Nanobody variants against a MADS-box domain-containing protein

The starting design was a 126-residue nanobody (VHH), modelled against the strands and an adjoining loop of a MADS-box domain-containing protein from Aspergillaceae.

Starting design: EVQLVESGGGLVQPGGSLRLSCAASGRTSSILVMAWYRQAPGKGRELVAGIINDWGSYYADSVKGRFTISRDNAKNTLYLQMNSLRPEDTAVYYCAAILNVPGVIDAFDLRSYDYWGQGTLVTVSS

Target: MAAKRSPIGRRRSNSPRSIRQQQTRRRNSLLRKSFEYCRECDADVFMMIRLRHNGQIVFFNSDSQWPLSREQLASHYPKPQEITWNELAAKYSSPKICDKSHKEK

Predicted structure:
Amino acid sequence: MAAKRSPIGRRRSNSPRSIRQQQTRRRNSLLRKSFEYCRECDADVFMMIRLRHNGQIVFFNSDSQWPLSREQLASHYPKPQEITWNELAAKYSSPKICDKSHKEK
Amino acid sequence: EVQLVESGGGLVQPGGSLRLSCAASGRTSSILVMAWYRQAPGKGRELVAGIINDWGSYYADSVKGRFTISRDNAKNTLYLQMNSLRPEDTAVYYCAAILNVPGVIDAFDLRSYDYWGQGTLVTVSS
Repeated sequence: MAAKRSPIGRRRSNSPRSIRQQQTRRRNSLLRKSFEYCRECDADVFMMIRLRHNGQIVFFNSDSQWPLSREQLASHYPKPQEITWNELAAKYSSPKICDKSHKEK
Repeated sequence: EVQLVESGGGLVQPGGSLRLSCAASGRTSSILVMAWYRQAPGKGRELVAGIINDWGSYYADSVKGRFTISRDNAKNTLYLQMNSLRPEDTAVYYCAAILNVPGVIDAFDLRSYDYWGQGTLVTVSS
């Protein structure tokens, strides 16, 4: 078992400005990985992000014919694979605990 | 090209209801987002509500629970049902659309919207 890290070195990062900067860096990293996946794996990605504290919505779309509508997905064959929040939470049940400025979902 | 035409504005008493319509014509199959913005006298345009394809809708905090956005795909028409109207809802209401093109889009940035209607006036007063 790996030893837990002390959170002391993260006290400077709990300011509102620091929290917003980290949120932006994480969003940019997610966008970059999504773009790279599309390019490297010849895939299409649609991603919609809502920031809960202010309601802002940003989305990324890799192609103008994507995403499919709900009706198109309902009739898609083979049946689309669905991966749920609960499935991911169970698989990664030992979450990386960030400082107080991060909240678990 | 896309054309957006709003209708349904008018004078209504506080607490009343009104339904706005926005008829879309032209190359409507290329639209990803349709939204309502409003502009009160002396203020900038602000988001009211938007709808992304058939996947979901979003609202400004000031109208949540009172306004409902919907879309009739067969008629290419966007609706805004406005209930419990208040004097501060007085504004010109604009329909707007974002084309489905690759990239990153901020749905709350009015510069992201490719097409705009001419607006319909809503006045809430006794």

All structures and binding effects here came from computation, not from measurement. Residues are numbered sequentially along each chain, without an antibody numbering scheme.

The binder's CDR3 ran alongside a target strand, with G103, I105 and A107 making backbone hydrogen bonds to target N61, F59 and I57, respectively. Binder N100 reached into the loop after that strand. In CDR2, D54 and W55 met the target around R70, where the loop entered a helix, while L32 and V33 of CDR1 rested against target F59. Each mutant was built on the template, meaning the best design up to that point.

Mutant 1. N53->L changed a CDR2 asparagine that only grazed target P67. With this mutation, predicted binding got better. The leucine lightly touched target P67, L68 and S69, and binder D54 gained a hydrogen bond to the backbone of target E71. Removing a polar amide from beside the proline may have mattered more than any packing the leucine added. The mutant became the template.

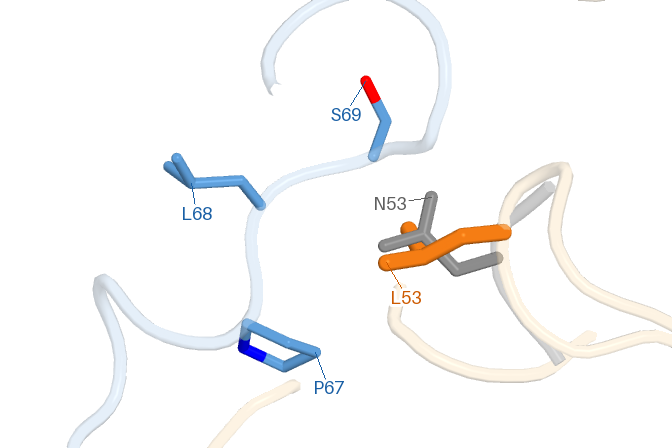
N53->L beside target P67, L68 and S69, with the old side chain in gray, the new one in orange and target residues in blue. These views use one predicted model apiece and draw its polar contacts as dashes; some don't hold up in repeat predictions, and the text doesn't count them.

Mutant 2. L53->D replaced the leucine that brushed target P67, L68 and S69. Introduced into the template, it produced a loss in predicted binding. The aspartate found no lasting contact, and binder D54 lost its bond to target E71. A carboxylate is costly to shield from water without a partner, which may explain the result. L53 was kept.

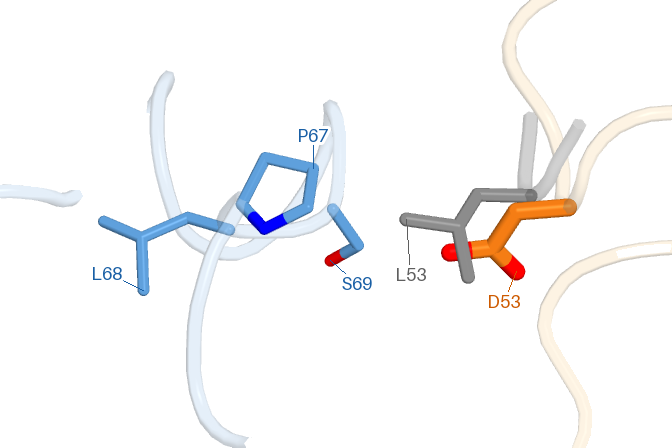
L53->D beside target P67, L68 and S69.

Mutant 3. G103->M added a side chain to the CDR3 glycine whose backbone bonded to that of target N61. When it was introduced, modelled binding was weakened. The hydrogen bond survived, so the contacts did not explain the loss. The loop may have needed the small size or backbone freedom of glycine, which stayed in the template.

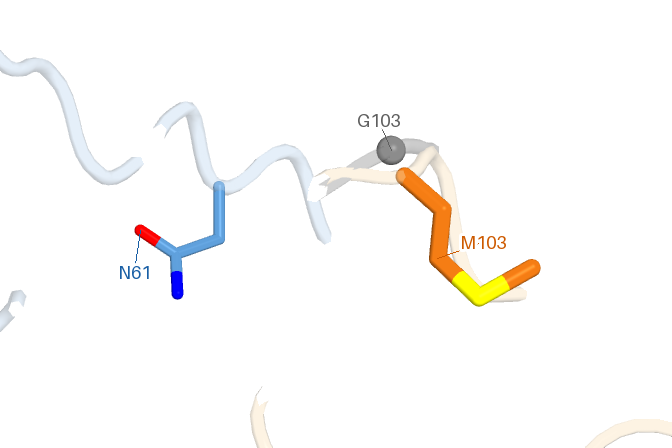
G103->M with target N61.

Mutant 4. Y58->F/D106->F/F108->W altered CDR2 and CDR3 together. Binder Y58 had leaned on target I57, D106 had hydrogen-bonded to target Q56, and F108 had covered target G55, Q56 and I57. In the predictions, this mutant looked like a step backward. The new residues at 58 and 108 kept the same partners, while F106 traded the hydrogen bond for packing against target V58. No single mutation could be blamed, and the template was unchanged.

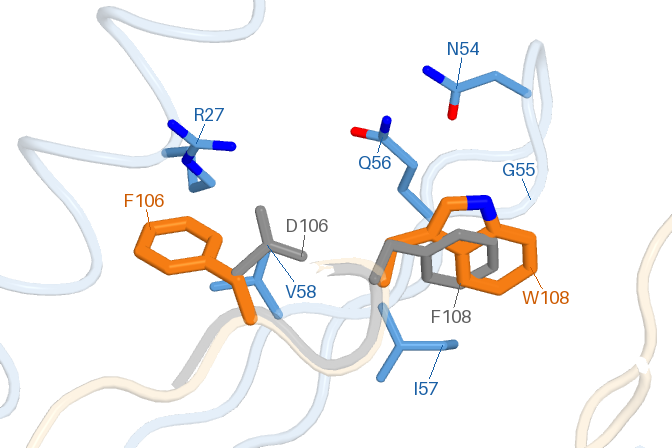
F108->W and D106->F with target R27 and the stretch from N54 to V58.

Mutant 5. I105->F/D106->F changed neighbours in CDR3. I105 had both packed against target F59 and paired with its backbone, and D106 had bonded to target Q56. The direction of predicted binding was upward. F105 preserved both interactions with target F59, F106 lay against target V58, and binder Y58 gained contact with target F59. Fuller cover of this hydrophobic strand was a plausible cause, but neither mutation was isolated, and D106->F had also appeared in the poorer mutant 4. Both were carried forward.

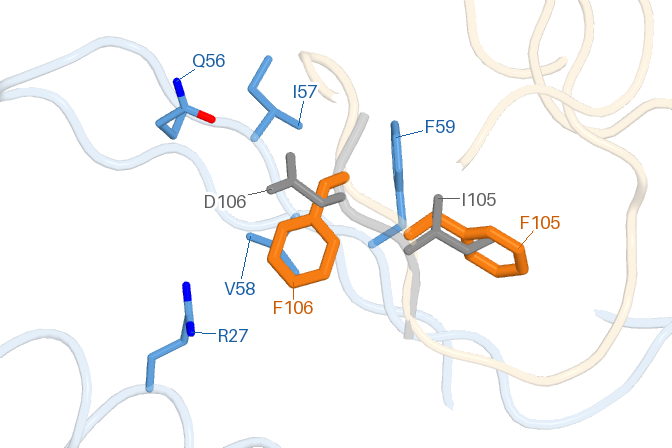
I105->F/D106->F with target R27, Q56, I57, V58 and F59.

Mutant 6. G103->H put a ring on the glycine paired with target N61. Following this mutation, computed binding was reduced. Like methionine, histidine kept the backbone bond and added no contact. That such different side chains both fared poorly suggested a limit on space or loop shape. The template retained G103.

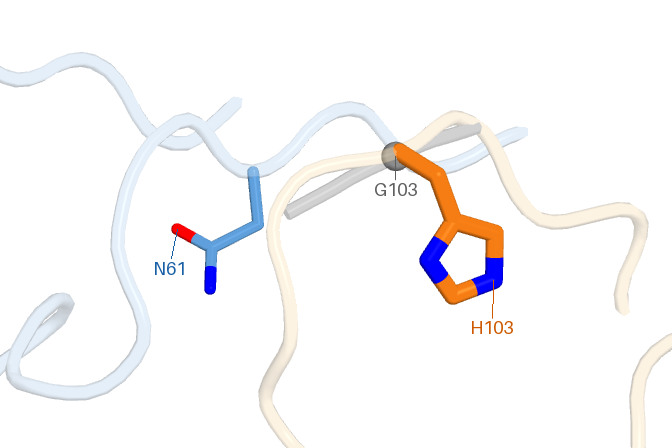
G103->H with target N61.

Mutant 7. F108->N placed a small polar residue where the template's phenylalanine lay against target Q56 and I57. Here, predicted binding got better. The asparagine gave up the packing and formed a hydrogen bond to the backbone of target I57. This end of the paired strands seemed better served by a well-placed polar group than by hydrophobic bulk. N108 joined the template.

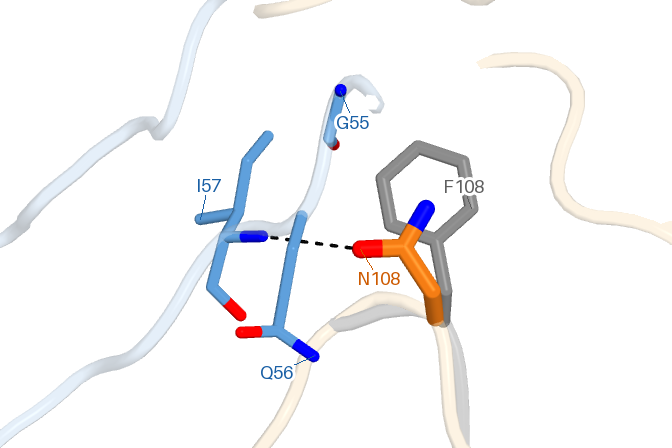
F108->N beside target G55, Q56 and I57.

Mutant 8. I52->F enlarged a CDR2 residue that sat against target F46, M48 and F59. In the template, it produced no net change in predicted binding. The ring kept target F46 and F59 and reached P67 in place of M48, while binder Y58 and A107 lost their packing against target F59. Gains and losses apparently cancelled, and I52 stayed.

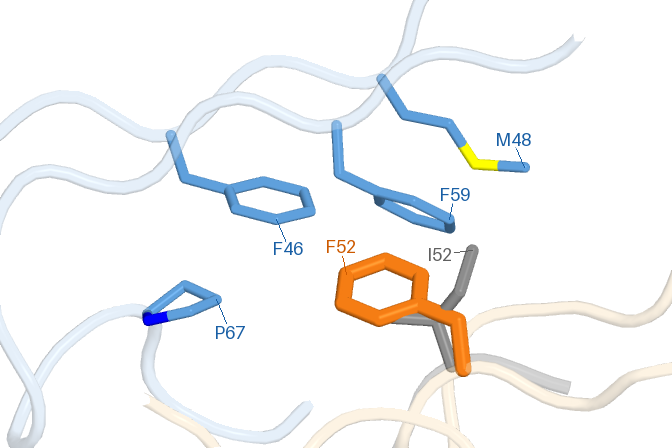
I52->F among target F46, M48, F59 and P67.

Mutant 9. V104->E put a charge in place of a CDR3 valine that lightly touched target V58, F59 and F60. When it was introduced, modelled binding was greatly weakened. The glutamate only skimmed target L31, F59 and F60, and binder Y58 came off target F59. A like-charge approach between binder K64 and target R50 also disappeared, without rescuing the mutant. The likely cost was an unpaired charge among hydrophobic side chains. V104 was kept.

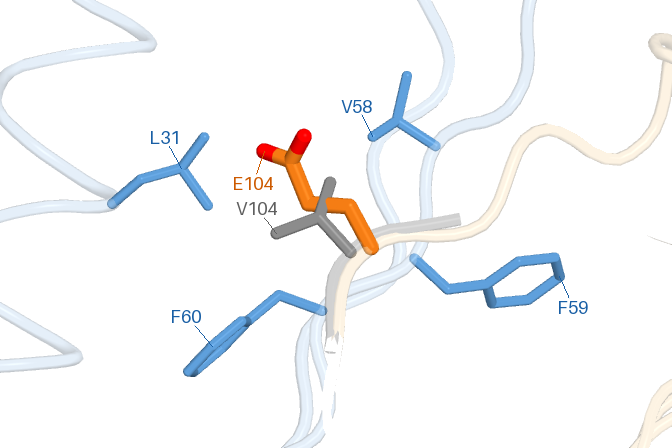
V104->E among target L31, V58, F59 and F60.

Mutant 10. L53->G removed a side chain that, in this template, rested on target P67. On predicted binding, the mutant looked like a wash. Glycine made no consistent contact, and binder L32 also lost target P67. Binder D54 lost its hydrogen bond to target E71, but also its closeness to that residue's like charge. The leucine therefore appeared dispensable, suggesting that asparagine and aspartate had been liabilities here. The template kept L53.

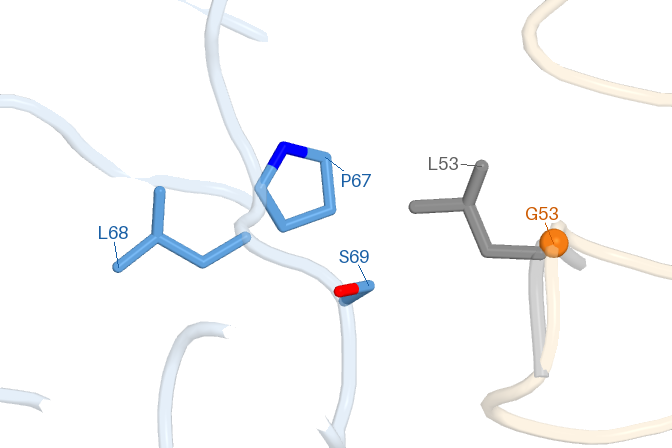
L53->G beside target P67, L68 and S69.

Mutant 11. P102->G/N108->D changed both ends of the CDR3 strand. The proline had nestled against target S62 and D63, and the asparagine had bonded to the backbone of target I57. Following these mutations, computed binding was sharply reduced. G102 merely grazed target N61, D108 only brushed target Q56, and binder A107 lost its packing on target F59. Glycine may have loosened the loop, and the aspartate side chain cannot donate a hydrogen bond as an amide can. The effects were not separated, and neither mutation was kept.

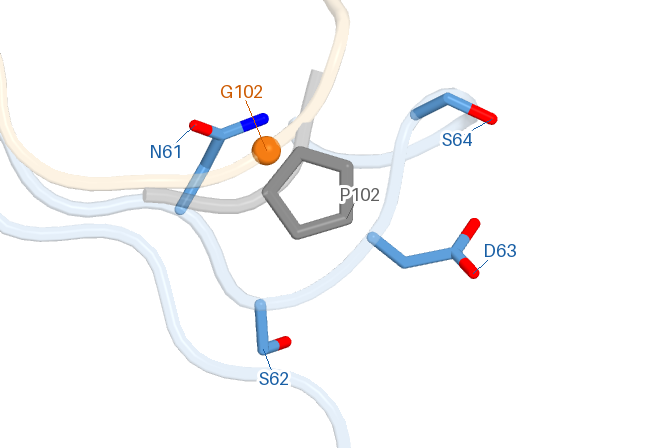
P102->G beside target N61, S62, D63 and S64.

Mutant 12. G103->T placed a branched residue at the glycine bonded to target N61. With threonine, predicted binding got much worse. The backbone bond again persisted, leaving no explanation in the contacts. Branching next to the backbone restricts its angles, which fitted the idea that this position needed glycine's freedom. G103 remained.

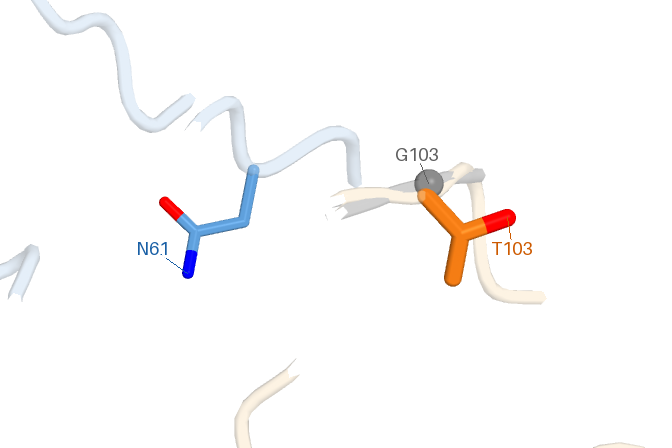
G103->T with target N61.

Mutant 13. N108->I replaced the amide that bonded to the backbone of target I57. Introduced into the template, it produced a large loss in predicted binding. The complex could not be modelled with confidence, so no new contacts could be read. Isoleucine lacks a hydrogen-bonding side chain, but so did the earlier phenylalanine, and its branched shape may have been a further problem. N108 was retained.

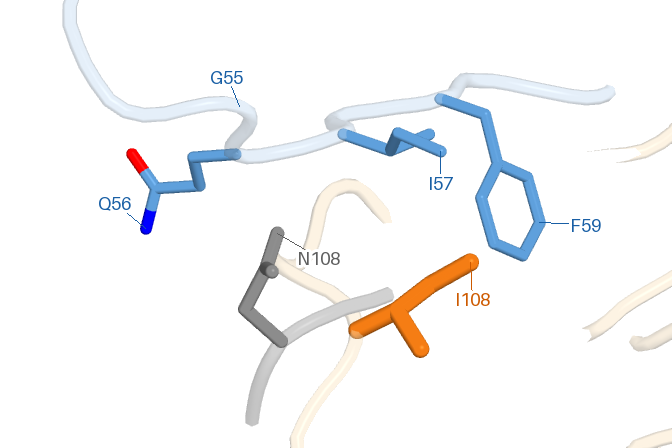
N108->I with target G55, Q56, I57 and F59.

Mutant 14. Y58->A/V101->S/F106->P changed a tyrosine lying across target M48, I57 and F59, a valine grazing target N61 and S64, and a phenylalanine against target V58. When these were introduced, modelled binding was severely weakened. A58 and P106 made only glancing contacts, and S101 behaved much like the valine. Binder L32 gained target F59 as binder I52 lost it, and N108 lost its bond to target I57. Loss of the aromatic rings and distortion of the strand by proline were both possible causes. None of the mutations was carried forward.

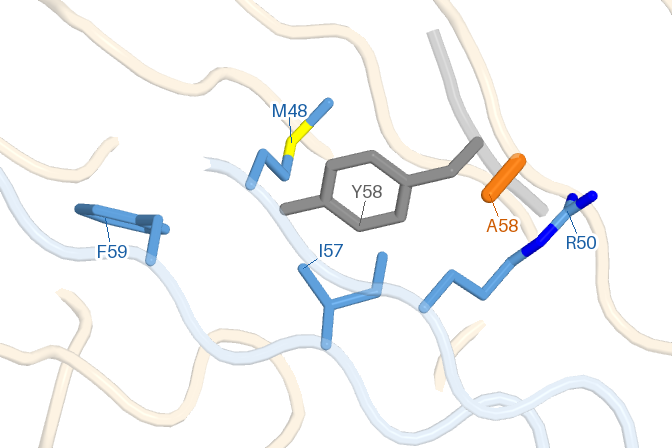
Y58->A with target M48, R50, I57 and F59.

Mutant 15. W55->S replaced the CDR2 tryptophan that lay against target S69, R70 and L73 and hydrogen-bonded to target L68 and R70. In the predictions, this looked like a step backward. Serine scarcely reached target R70, and binder D54 lost its packing against target S69 and R70 along with its bond to E71. The large ring probably both supplied contact and held its neighbour in place. W55 stayed.

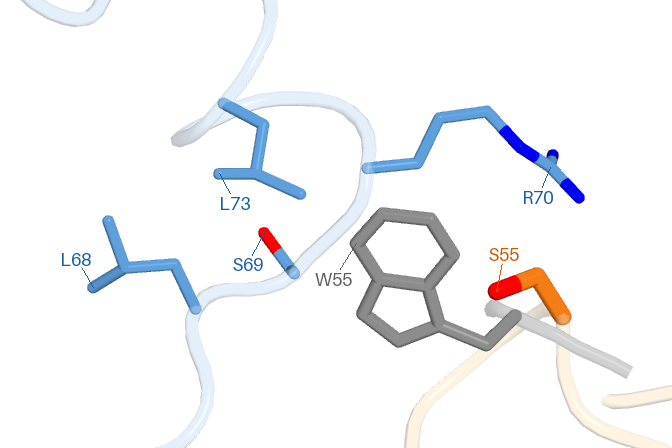
W55->S with target L68, S69, R70 and L73.

Mutant 16. Y58->I put an aliphatic residue in place of the ring spanning target M48, I57 and F59. The direction of computed binding was downward. Isoleucine kept target M48 and I57 but not F59, although binder N108 gained a bond to the backbone of target G55. A broad aromatic ring seemed to fit this surface better than a compact branched group. The template was unchanged.

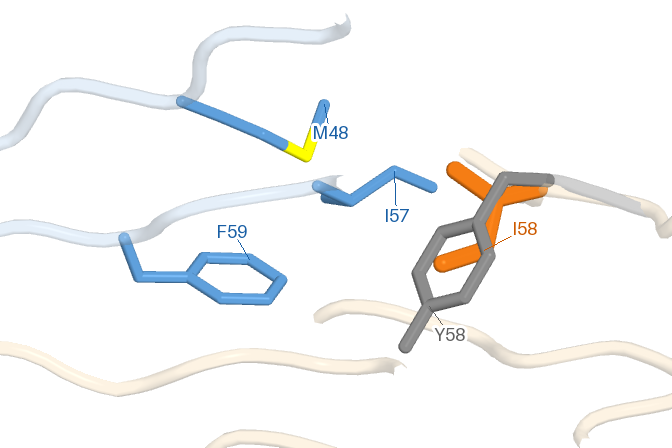
Y58->I with target M48, I57 and F59.

Mutant 17. L53->G/Y58->F/F105->T changed the leucine on target P67, the tyrosine across target M48, I57 and F59, and the phenylalanine paired with target F59. Following these mutations, predicted binding was enhanced. G53 shed the same contacts as in mutant 10, and F58 kept target I57 and F59. T105 preserved both the backbone bond and the packing with target F59, and binder V104 settled against target L31. Threonine favors extended strands and may have helped seat CDR3, although it was not tested alone. The mutant became the template.

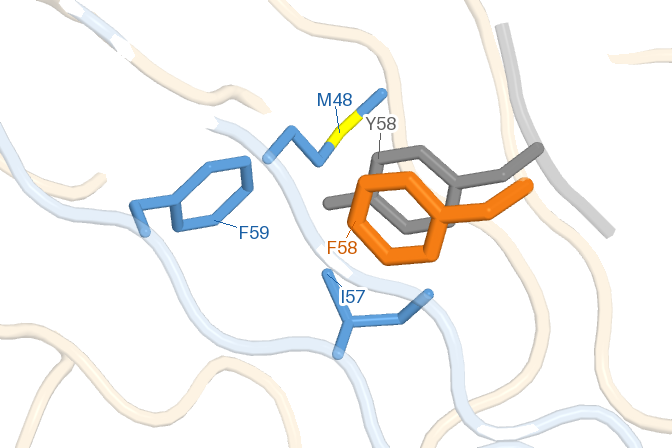
Y58->F with target M48, I57 and F59.

Mutant 18. V104->G removed the side chain now resting against target L31. With glycine here, predicted binding got far worse. No reliable placement of the binder emerged. Taken with the glutamate result, this suggested a need for a hydrophobic side chain, though a second glycine beside binder G103 may also have made the loop too flexible. V104 was kept.

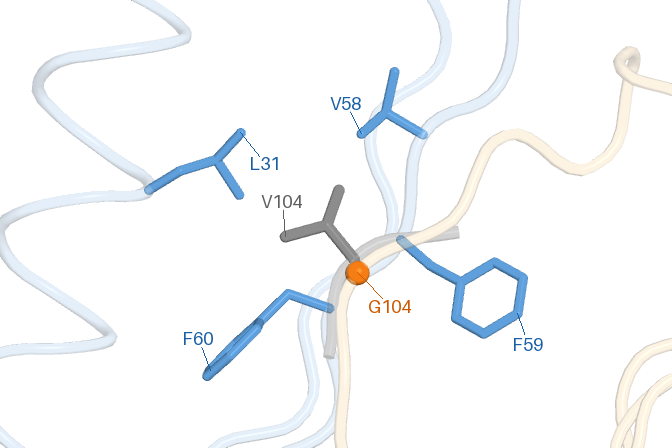
V104->G with target L31, V58, F59 and F60.

Mutant 19. F58->Y returned the hydroxyl to the ring lying against target I57 and F59. Introduced into the template, it produced essentially no change in modelled binding. The tyrosine packed only against target I57, binder L32 shifted from target F46 to F59, and binder A107 lost target F59. The hydroxyl seemed to matter little, and F58 stayed. Since L53->G had also been neutral alone, this pointed indirectly to F105->T, or to the combination, as the source of the gain in mutant 17.

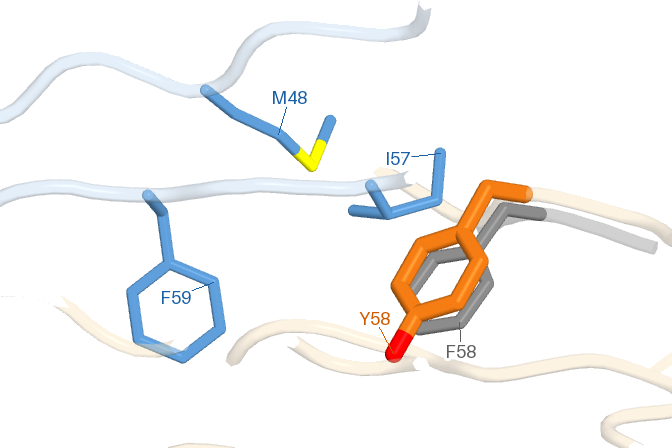
F58->Y with target M48, I57 and F59.

The best design overall was mutant 17, which differed from the start by N53->G/Y58->F/I105->T/D106->F/F108->N. Its predicted binding was far better than that of the starting design, and its interface was modelled with confidence.

Final design: EVQLVESGGGLVQPGGSLRLSCAASGRTSSILVMAWYRQAPGKGRELVAGIIGDWGSFYADSVKGRFTISRDNAKNTLYLQMNSLRPEDTAVYYCAAILNVPGVTFANDLRSYDYWGQGTLVTVSS

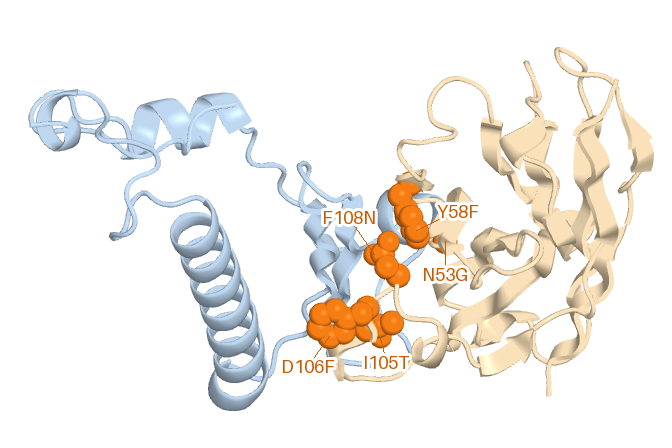
The whole final complex, with the target in pale blue, the binder in pale orange and side chains that differ from the start as orange spheres.

Against this target, the predictions favored a CDR3 that paired through the backbone of positions 103, 105 and 107 with target N61, F59 and I57. Along it they preferred glycine at 103, a hydrophobic valine at 104 facing target L31, and asparagine at 108 to bond with the backbone of target I57. Threonine at 105 and phenylalanine at 106, over target V58, were supported only in combinations. Binder N100 and P102 held the adjoining target loop, though neither was varied alone.

In CDR2, the predictions favored tryptophan at 55 against target S69, R70 and L73, and an aromatic ring at 58 over target I57. Position 52 accepted either isoleucine or phenylalanine, and position 53 either glycine or leucine. They disfavored every side chain tried at 103, a negative charge or glycine at 104, asparagine or aspartate at 53, isoleucine at 108, and loss of the rings at 55 and 58.